# Designing a minibinder against a Shewanella DUF1285 domain-containing protein

Target sequence: MTSKKAQLTKVTDAISSLTHDTPLCTEEVIFKINANGDWFYLGGKLPLKFSKLFASILNRIGEEYFLITPVEKLRVSVEHQALMIVDYHSEAGGNFTLKSSINTEHLVSSFEQFIIAEDSITLTLEREVEARLNRACFYRFIDEFIA

Starting binder: SLDEEIDEWSKVLLKVDELPDEVFQKVKRDFKRFAKRKRKEAKEEGIDLKSPRYLFLGLLILYLEFEEEKRKRRKQ

Co-folded model of the target and the binder:
């Protein structure tokens, strides 16, 4: 086992031993977002009204996701991209309005924000949150703008 | 258990947008009182209030504040 993950664990253990006067905060991850952008709380699917509100305080910091309030920061486990885009509207000037599977809307001001790959189209939105076009939007986008 | 009580409250809170204003205000007060009581009980038992379940109570209060702001906007 020679992975970077094993080395990071070793460094984390050393740091913990240097600060052993401070109790280790074992934070259970109770929020998860699966590959389809669905939110789960303790393994049960979170209702969309809650998901929509919580998405408004979701932040990505260095590849990790957190719900951030003025008083606390809660980790969210995200499988792929946090937002699944299920519809979009293209506007004059290269602007797009995207709709997610949890009924959030996102403005995109530049075509260049879209990262176009062989099997996916993704982008980074406000608070560094990543989004992916669903299959219908992917093919529609390719037909409209690429092919 | 706390998880069961949160689940039951969540069912009520998901429908608050359907309530008359005075009933909404009662539900909001009752939930805030519930959350305050649970945090007090946790402190007495030495439970860390930063655990995710107690933070979720705070998120549900935020949800209620959002609904209240929507009601204020509709009255303009």
């Amino acid at each position: 086992m020679t992975s970077k993950k094993a080395q990071l664990t070793k460094v984390t253990d050393a740091i913990s031993s240097l600060t052993h006067d401070t109790p280790l905060c074992t934070e259970e991850v109770i929020f998860k977002i699966n590959a389809n952008g669905d939110w789960f709380y303790l393994g049960g699917k979170l209702p969309l009204k809650f998901s929509k509100l919580f998405a408004s305080i979701l932040n990505r910091i260095g590849e990790e996701y957190f719900l951030i309030t003025p008083v606390e920061k809660l980790r969210v486990s995200v499988e792929h991209q946090a937002l699944m885009i299920v519809d979009y509207h293209s506007e004059a000037g290269g602007n797009f309005t995207l709709k997610s599977s949890i009924n959030t809307e996102h403005l995109v001001s530049s075509f260049e924000q879209f990262i176009i790959a062989e099997d996916s189209i993704t982008l980074t939105l406000e608070r560094e949150v990543e989004a992916r076009l669903n299959r219908a939007c992917f093919y529609r986008f390719i037909d409209e703008f690429i092919a | 258990s706390l998880d069961e009580e949160i689940d039951e409250w969540s069912k009520v809170l998901l429908k608050v947008d359907e309530l008359p204003d005075e009933v909404f205000q009662k539900v909001k007060r009752d939930f805030k009182r519930f959350a305050k009581r649970k945090r007090k009980e946790a402190k007495e038992e030495g439970i860390d209030l930063k655990s995710p379940r107690y933070l979720f109570l705070g998120l549900l209060i935020l949800y209620l504040e959002f609904e209240e702001e929507k009601r204020k906007r509709r009255k303009q």

All structures and effects described here come from computation, and none has been measured by experiment.

## 1. Leu13Trp + Leu55His + Phe56Val

In the starting binder, our first parent, Leu13 on helix 1 grazes target Phe50. On helix 3, Leu55 touches target Glu72 and Leu74, while Phe56 meets target Phe31, Tyr41 and Phe54. The mutant is predicted to bind much more weakly, with no reliable bound structure. Valine may be too short to fill the aromatic patch, though any of the substitutions could contribute.

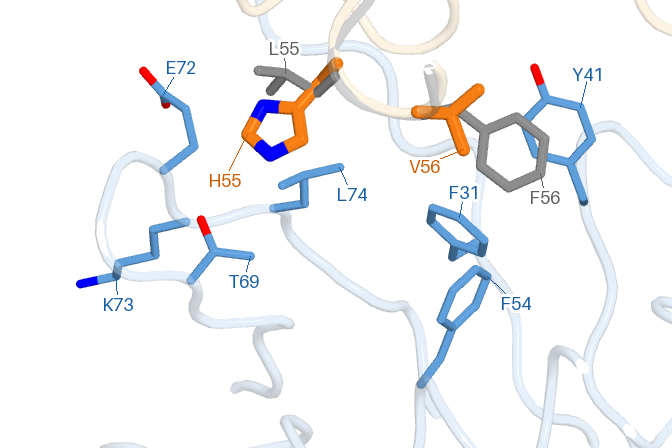
Leu55His + Phe56Val on the parent's pose near target Phe31, Tyr41, Phe54 and Leu74, with old side chains gray, new ones orange and target residues blue. In every panel, a dashed line is a polar contact in that particular model; only those that persist from model to model count as bonds in the text.

## 2. Leu14Met + Leu59Ser + Leu62Val

Binder Leu14, on helix 1, touches target Pro47, Lys49 and Phe50 and makes a backbone hydrogen bond to Lys49. On helix 3, Leu59 contacts target Phe31 and Phe54, and Leu62 brushes target Leu53 and Ile57. Predicted binding is much weaker, and no trustworthy placement emerges. Small, polar serine probably covers the aromatic rings poorly.

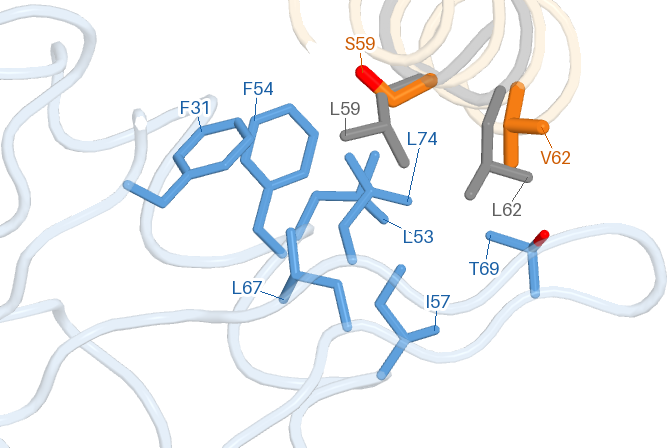
Leu59Ser + Leu62Val on the parent's pose near target Phe31, Leu53, Phe54 and Ile57.

## 3. Val23Glu + Phe56Met

Binder Val23, on helix 2, has no stable target contact, while Phe56 lies against target Phe31, Tyr41 and Phe54. This mutant is predicted to bind more tightly and becomes the parent. Glu23 makes no stable contact either, and Met56 retains target Tyr41 and Phe54. Flexible, hydrophobic methionine may fit the rings more easily, but its effect is not isolated.

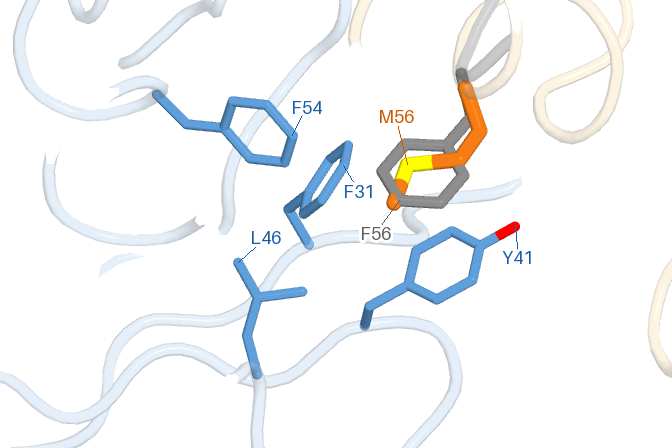
Phe56Met, with the old binder overlaid on the new pose, near target Phe31, Tyr41 and Phe54.

## 4. Leu55Gln + Phe66Asn

On binder helix 3, Leu55 now touches target Leu74, and Phe66 touches target Leu8 and Leu53. The mutant is predicted to bind much more tightly, and both substitutions carry forward.

Gln55 lies against target Glu72 and Leu74 and hydrogen-bonds to the backbone of target Lys73, which a leucine side chain cannot do. Asn66 keeps target Leu53. The binder also shifts, bringing its Leu62 against target Ile57. Both the new bond and the repacking plausibly help.

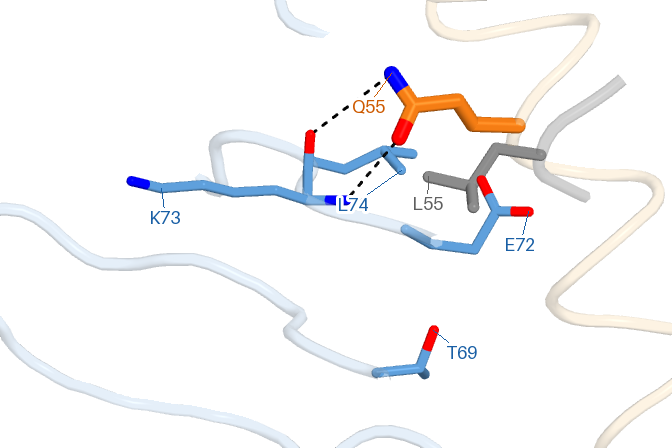
Leu55Gln beside target Glu72, Lys73 and Leu74.

## 5. Arg39Lys + Leu62Ser

Binder Arg39, on helix 2, forms a salt bridge with target Glu72, and Leu62 rests on target Ile57. Much weaker binding is predicted, without a dependable pose. Lysine preserves the positive charge, so losing leucine's hydrophobic bulk seems the likelier cause.

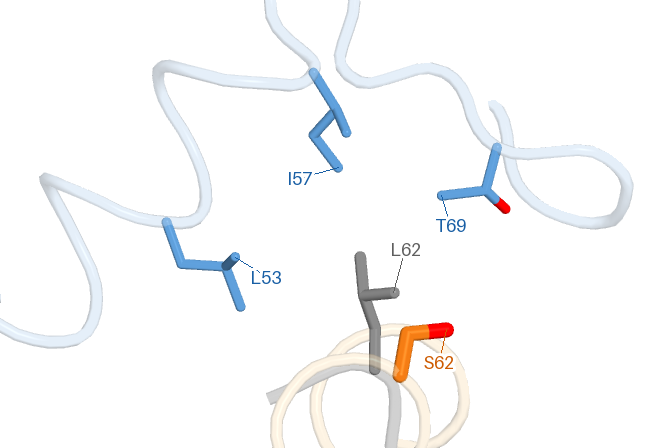
Leu62Ser on the parent's pose near target Leu53 and Ile57.

## 6. Arg53Met + Tyr63Leu

On binder helix 3, Arg53 forms a salt bridge with target Glu28, while Tyr63 contacts target Lys49, Phe50 and Leu53. The mutant is predicted to bind much more weakly and cannot be placed reliably. It removes both a charge pair and a broad aromatic surface, and either loss could matter.

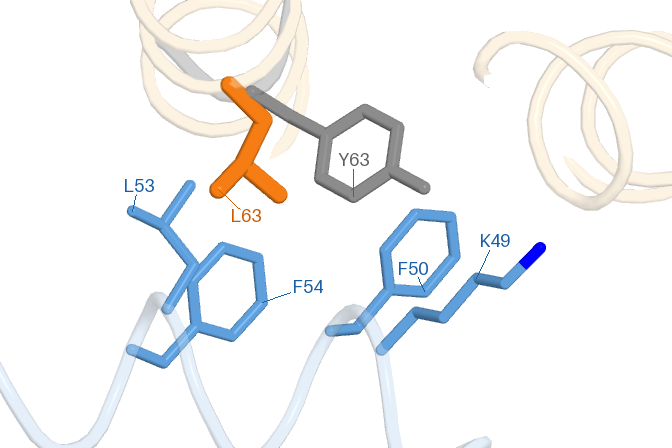
Tyr63Leu on the parent's pose near target Lys49, Phe50 and Leu53.

## 7. Leu14Phe + Leu60Ile

Binder Leu14 sits against target Pro47, Lys49 and Phe50, and Leu60 reaches the same Phe50 from helix 3. The prediction is for much weaker binding, with no credible complex. Both substitutions remain hydrophobic, which suggests that shape matters: phenylalanine is bulkier, and isoleucine branches nearer the backbone.

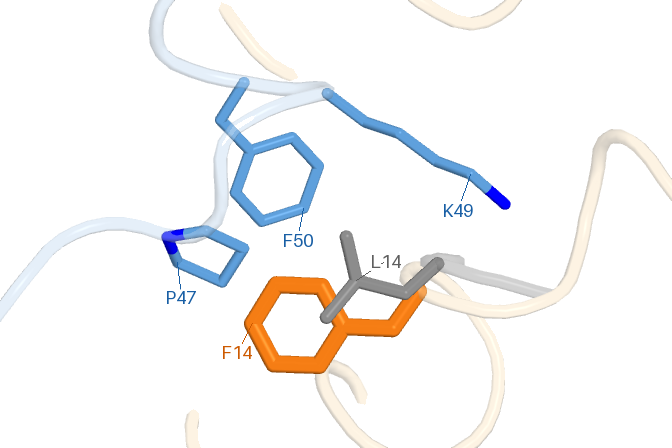
Leu14Phe on the parent's pose near target Pro47, Lys49 and Phe50.

## 8. Gly58Lys + Tyr63Leu

Gly58, on binder helix 3, only grazes target Glu72, while Tyr63 covers target Lys49, Phe50 and Leu53. This mutant is predicted to bind much more weakly, and its placement is uncertain. Sharing Tyr63Leu with mutant 6 hints that the ring matters, although lysine could also crowd the interface.

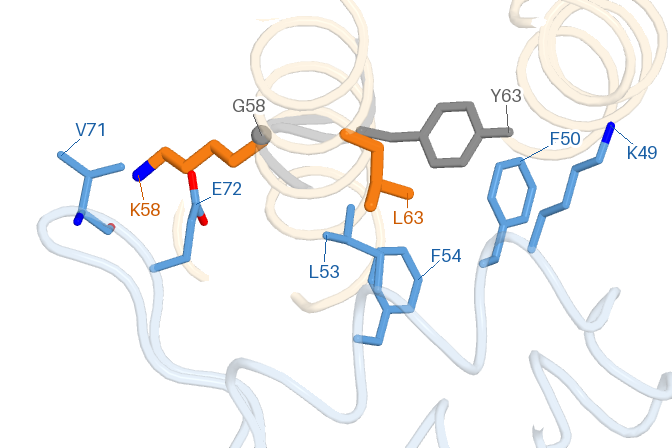
Gly58Lys + Tyr63Leu on the parent's pose near target Lys49, Phe50, Leu53 and Glu72.

## 9. Gln55Glu + Asn66Phe

Binder Gln55 touches target Glu72 and Leu74 and bonds to the Lys73 backbone, while Asn66 touches target Leu53. Predicted binding is much weaker, with no reliable pose. Glutamate lacks glutamine's hydrogen-bond donor and may repel target Glu72. Restoring phenylalanine at binder position 66 could also undo part of the earlier gain.

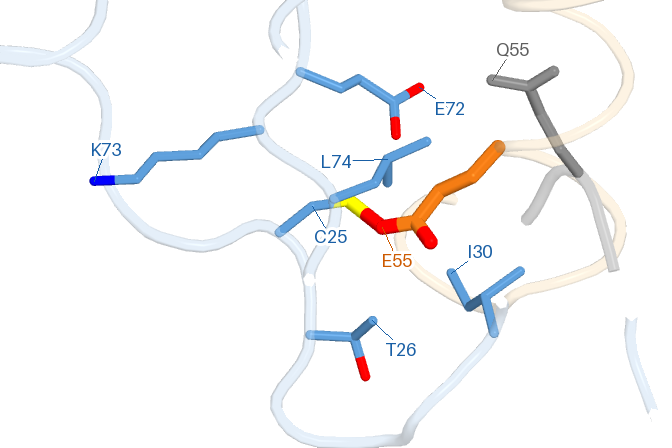
Gln55Glu with target Ile30, Glu72, Lys73 and Leu74.

## 10. Ser10Thr + Leu59Gln

Ser10, on binder helix 1, touches target Phe50, and Leu59 meets target Phe31 and Phe54. The mutant is predicted to bind much more weakly and has no convincing placement. As with serine earlier, a polar side chain at position 59 probably suits these rings poorly.

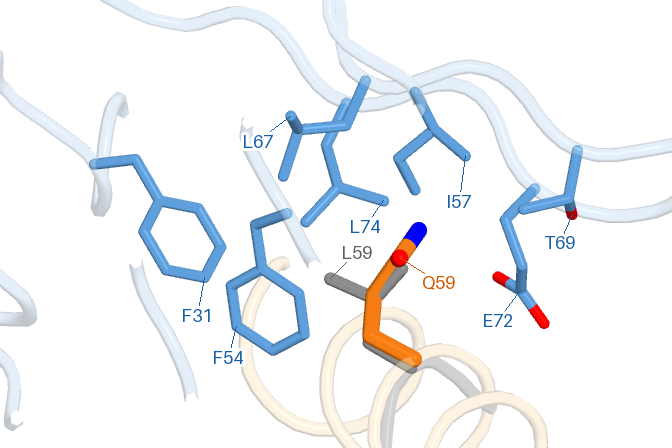
Leu59Gln on the parent's pose near target Phe31, Phe54 and Leu74.

## 11. Ser10Leu + Arg53Pro

Binder Ser10 adjoins target Phe50, while Arg53 pairs with target Glu28. Binding is predicted to be much weaker, and the bound arrangement is unresolved. Proline removes the charge and may distort helix 3, while leucine may crowd target Phe50.

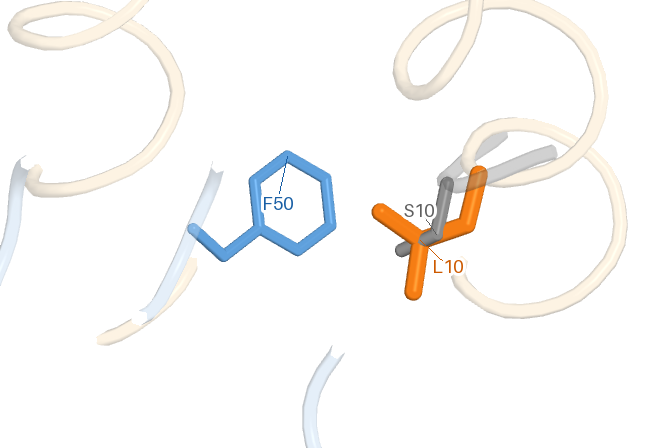
Ser10Leu on the parent's pose beside target Phe50.

## 12. Asp30Asn + Ala35Val + Leu49Val

Binder Asp30 and Ala35 lie on helix 2 and Leu49 in a loop, all without stable target contacts. The mutant is predicted to bind more tightly and becomes the parent. The new residues make no lasting contacts either, but binder Leu59 now also reaches target Leu74. The effect may be indirect, and the contacts do not reveal which substitution causes it.

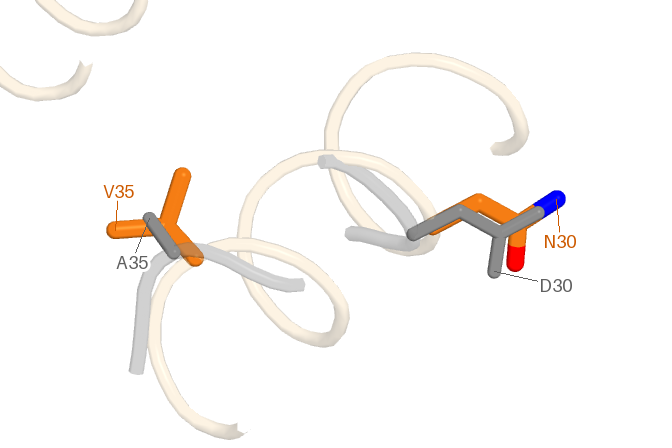
Asp30Asn + Ala35Val, with no target residue near enough to draw.

## 13. Asp17Pro + Asn66Glu

Asp17, on binder helix 1, forms a salt bridge with target Lys49, and Asn66 touches target Leu53. This mutant is predicted to bind more weakly. Pro17 merely brushes target Lys49, while Glu66 retains target Leu53. Binder Pro52 loses target Glu28, and binder Leu59 loses target Leu74. The missing salt bridge and proline's strain on the helix are plausible causes.

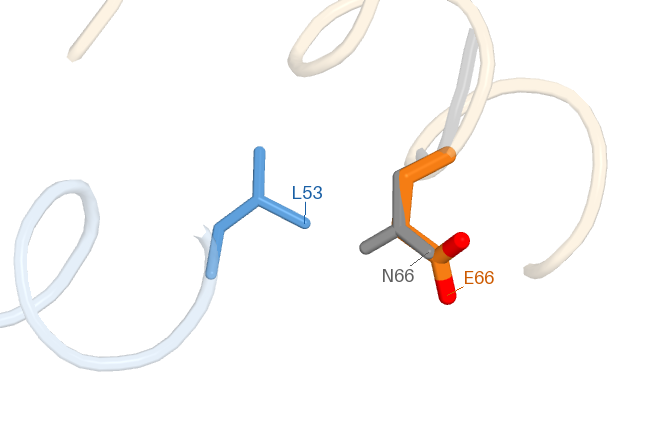
Asn66Glu beside target Leu53.

## 14. Leu13Pro + Leu59Asn

Binder Leu13 grazes target Phe50, while Leu59 contacts target Phe31, Phe54 and Leu74. The mutant is predicted to bind much more weakly, with no dependable complex. Asparagine again puts polarity into a hydrophobic site, though proline may also disrupt helix 1.

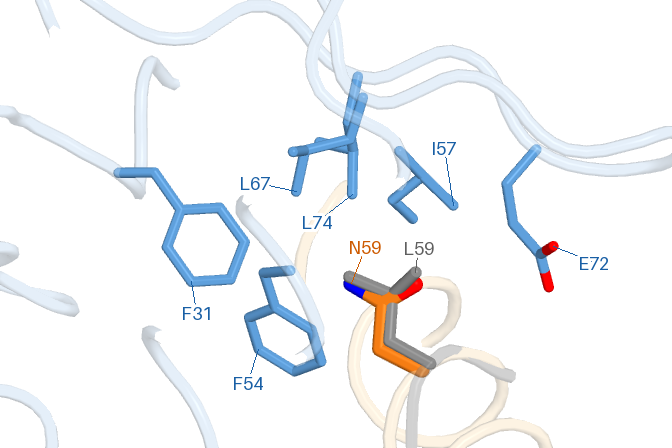
Leu59Asn on the parent's pose near target Phe31, Phe54 and Leu74.

## 15. Leu14Trp + Asp17Ala + Pro52Thr

Binder Leu14 touches target Pro47, Lys49 and Phe50, and Asp17 pairs with that lysine. Pro52, on helix 3, meets target Glu28, Ile30 and Leu74. Much weaker binding is predicted, and no clear pose results. Tryptophan's bulk, the lost charge and altered packing at position 52 could each contribute.

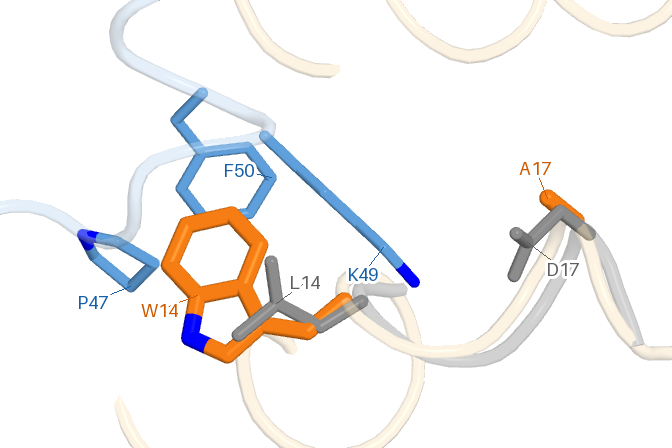
Leu14Trp + Asp17Ala on the parent's pose near target Pro47, Lys49 and Phe50.

## 16. Gln55Gly + Met56Leu

Binder Gln55 contacts target Glu72, Leu74 and the Lys73 backbone, while Met56 now touches target Phe31, Tyr41 and Phe54. The mutant is predicted to bind much more weakly.

Gly55 loses the hydrogen bond and most of the packing, and Leu56 misses target Phe31. The binder shifts: its Arg39 gains a salt bridge with target Glu72, but its Pro52 and Arg53 lose target Leu74 and Leu42, respectively. Losing glutamine seems the likelier cause, since Met56 also lacks the Phe31 contact in mutant 3.

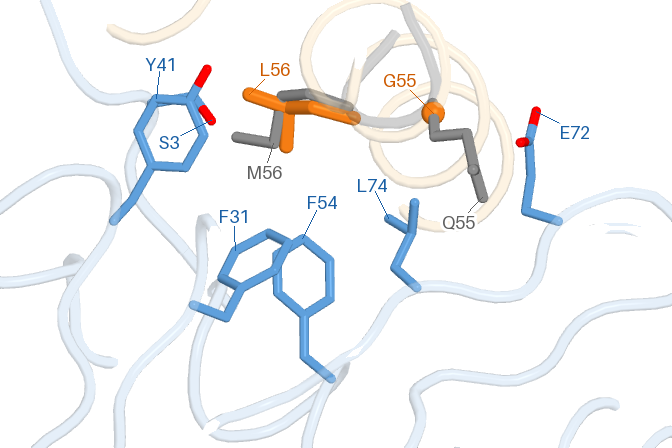
Gln55Gly + Met56Leu, with the old binder overlaid on the new pose, near target Phe31, Tyr41, Phe54, Glu72 and Leu74.

## What this target wants

The best design is mutant 12, predicted to bind much more tightly than the start. It carries Val23Glu + Asp30Asn + Ala35Val + Leu49Val + Leu55Gln + Phe56Met + Phe66Asn.

Final binder: SLDEEIDEWSKVLLKVDELPDEEFQKVKRNFKRFVKRKRKEAKEEGIDVKSPRYQMLGLLILYLENEEEKRKRRKQ

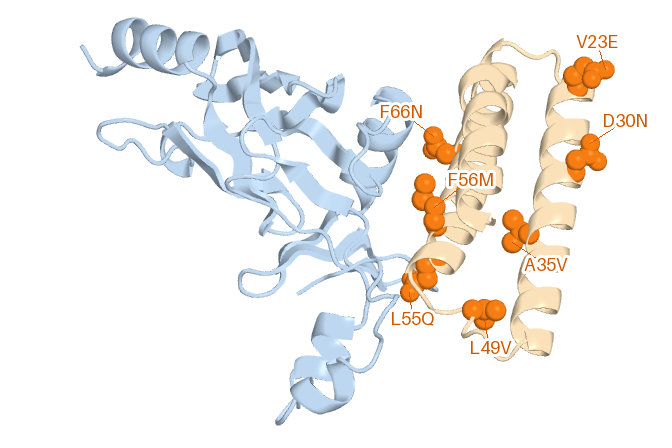
The final complex, with the target pale blue, the binder pale orange and side chains that differ from the start as orange spheres.

The predictions favor hydrophobic side chains along binder helix 3: Met56 and Leu59 against the patch around target Phe31 and Phe54, Leu62 against target Leu53 and Ile57, and Leu60 and aromatic Tyr63 against target Phe50. Helix 1 completes the packing around Phe50 with small Ser10 and medium-sized Leu14.

Around this core, they favor neutral amides at binder positions 55 and 66, with Gln55 bonding to the target backbone. They also favor keeping binder Pro52 against target Ile30, and the charge pairs of binder Asp17 and Arg53 with target Lys49 and Glu28, respectively.

They disfavor polar residues at binder positions 59 and 62, larger residues at 10 and 14, leucine at 63, glutamate or glycine at 55, and new prolines in helices. Because every mutant combines substitutions, each of these single-position preferences remains an inference.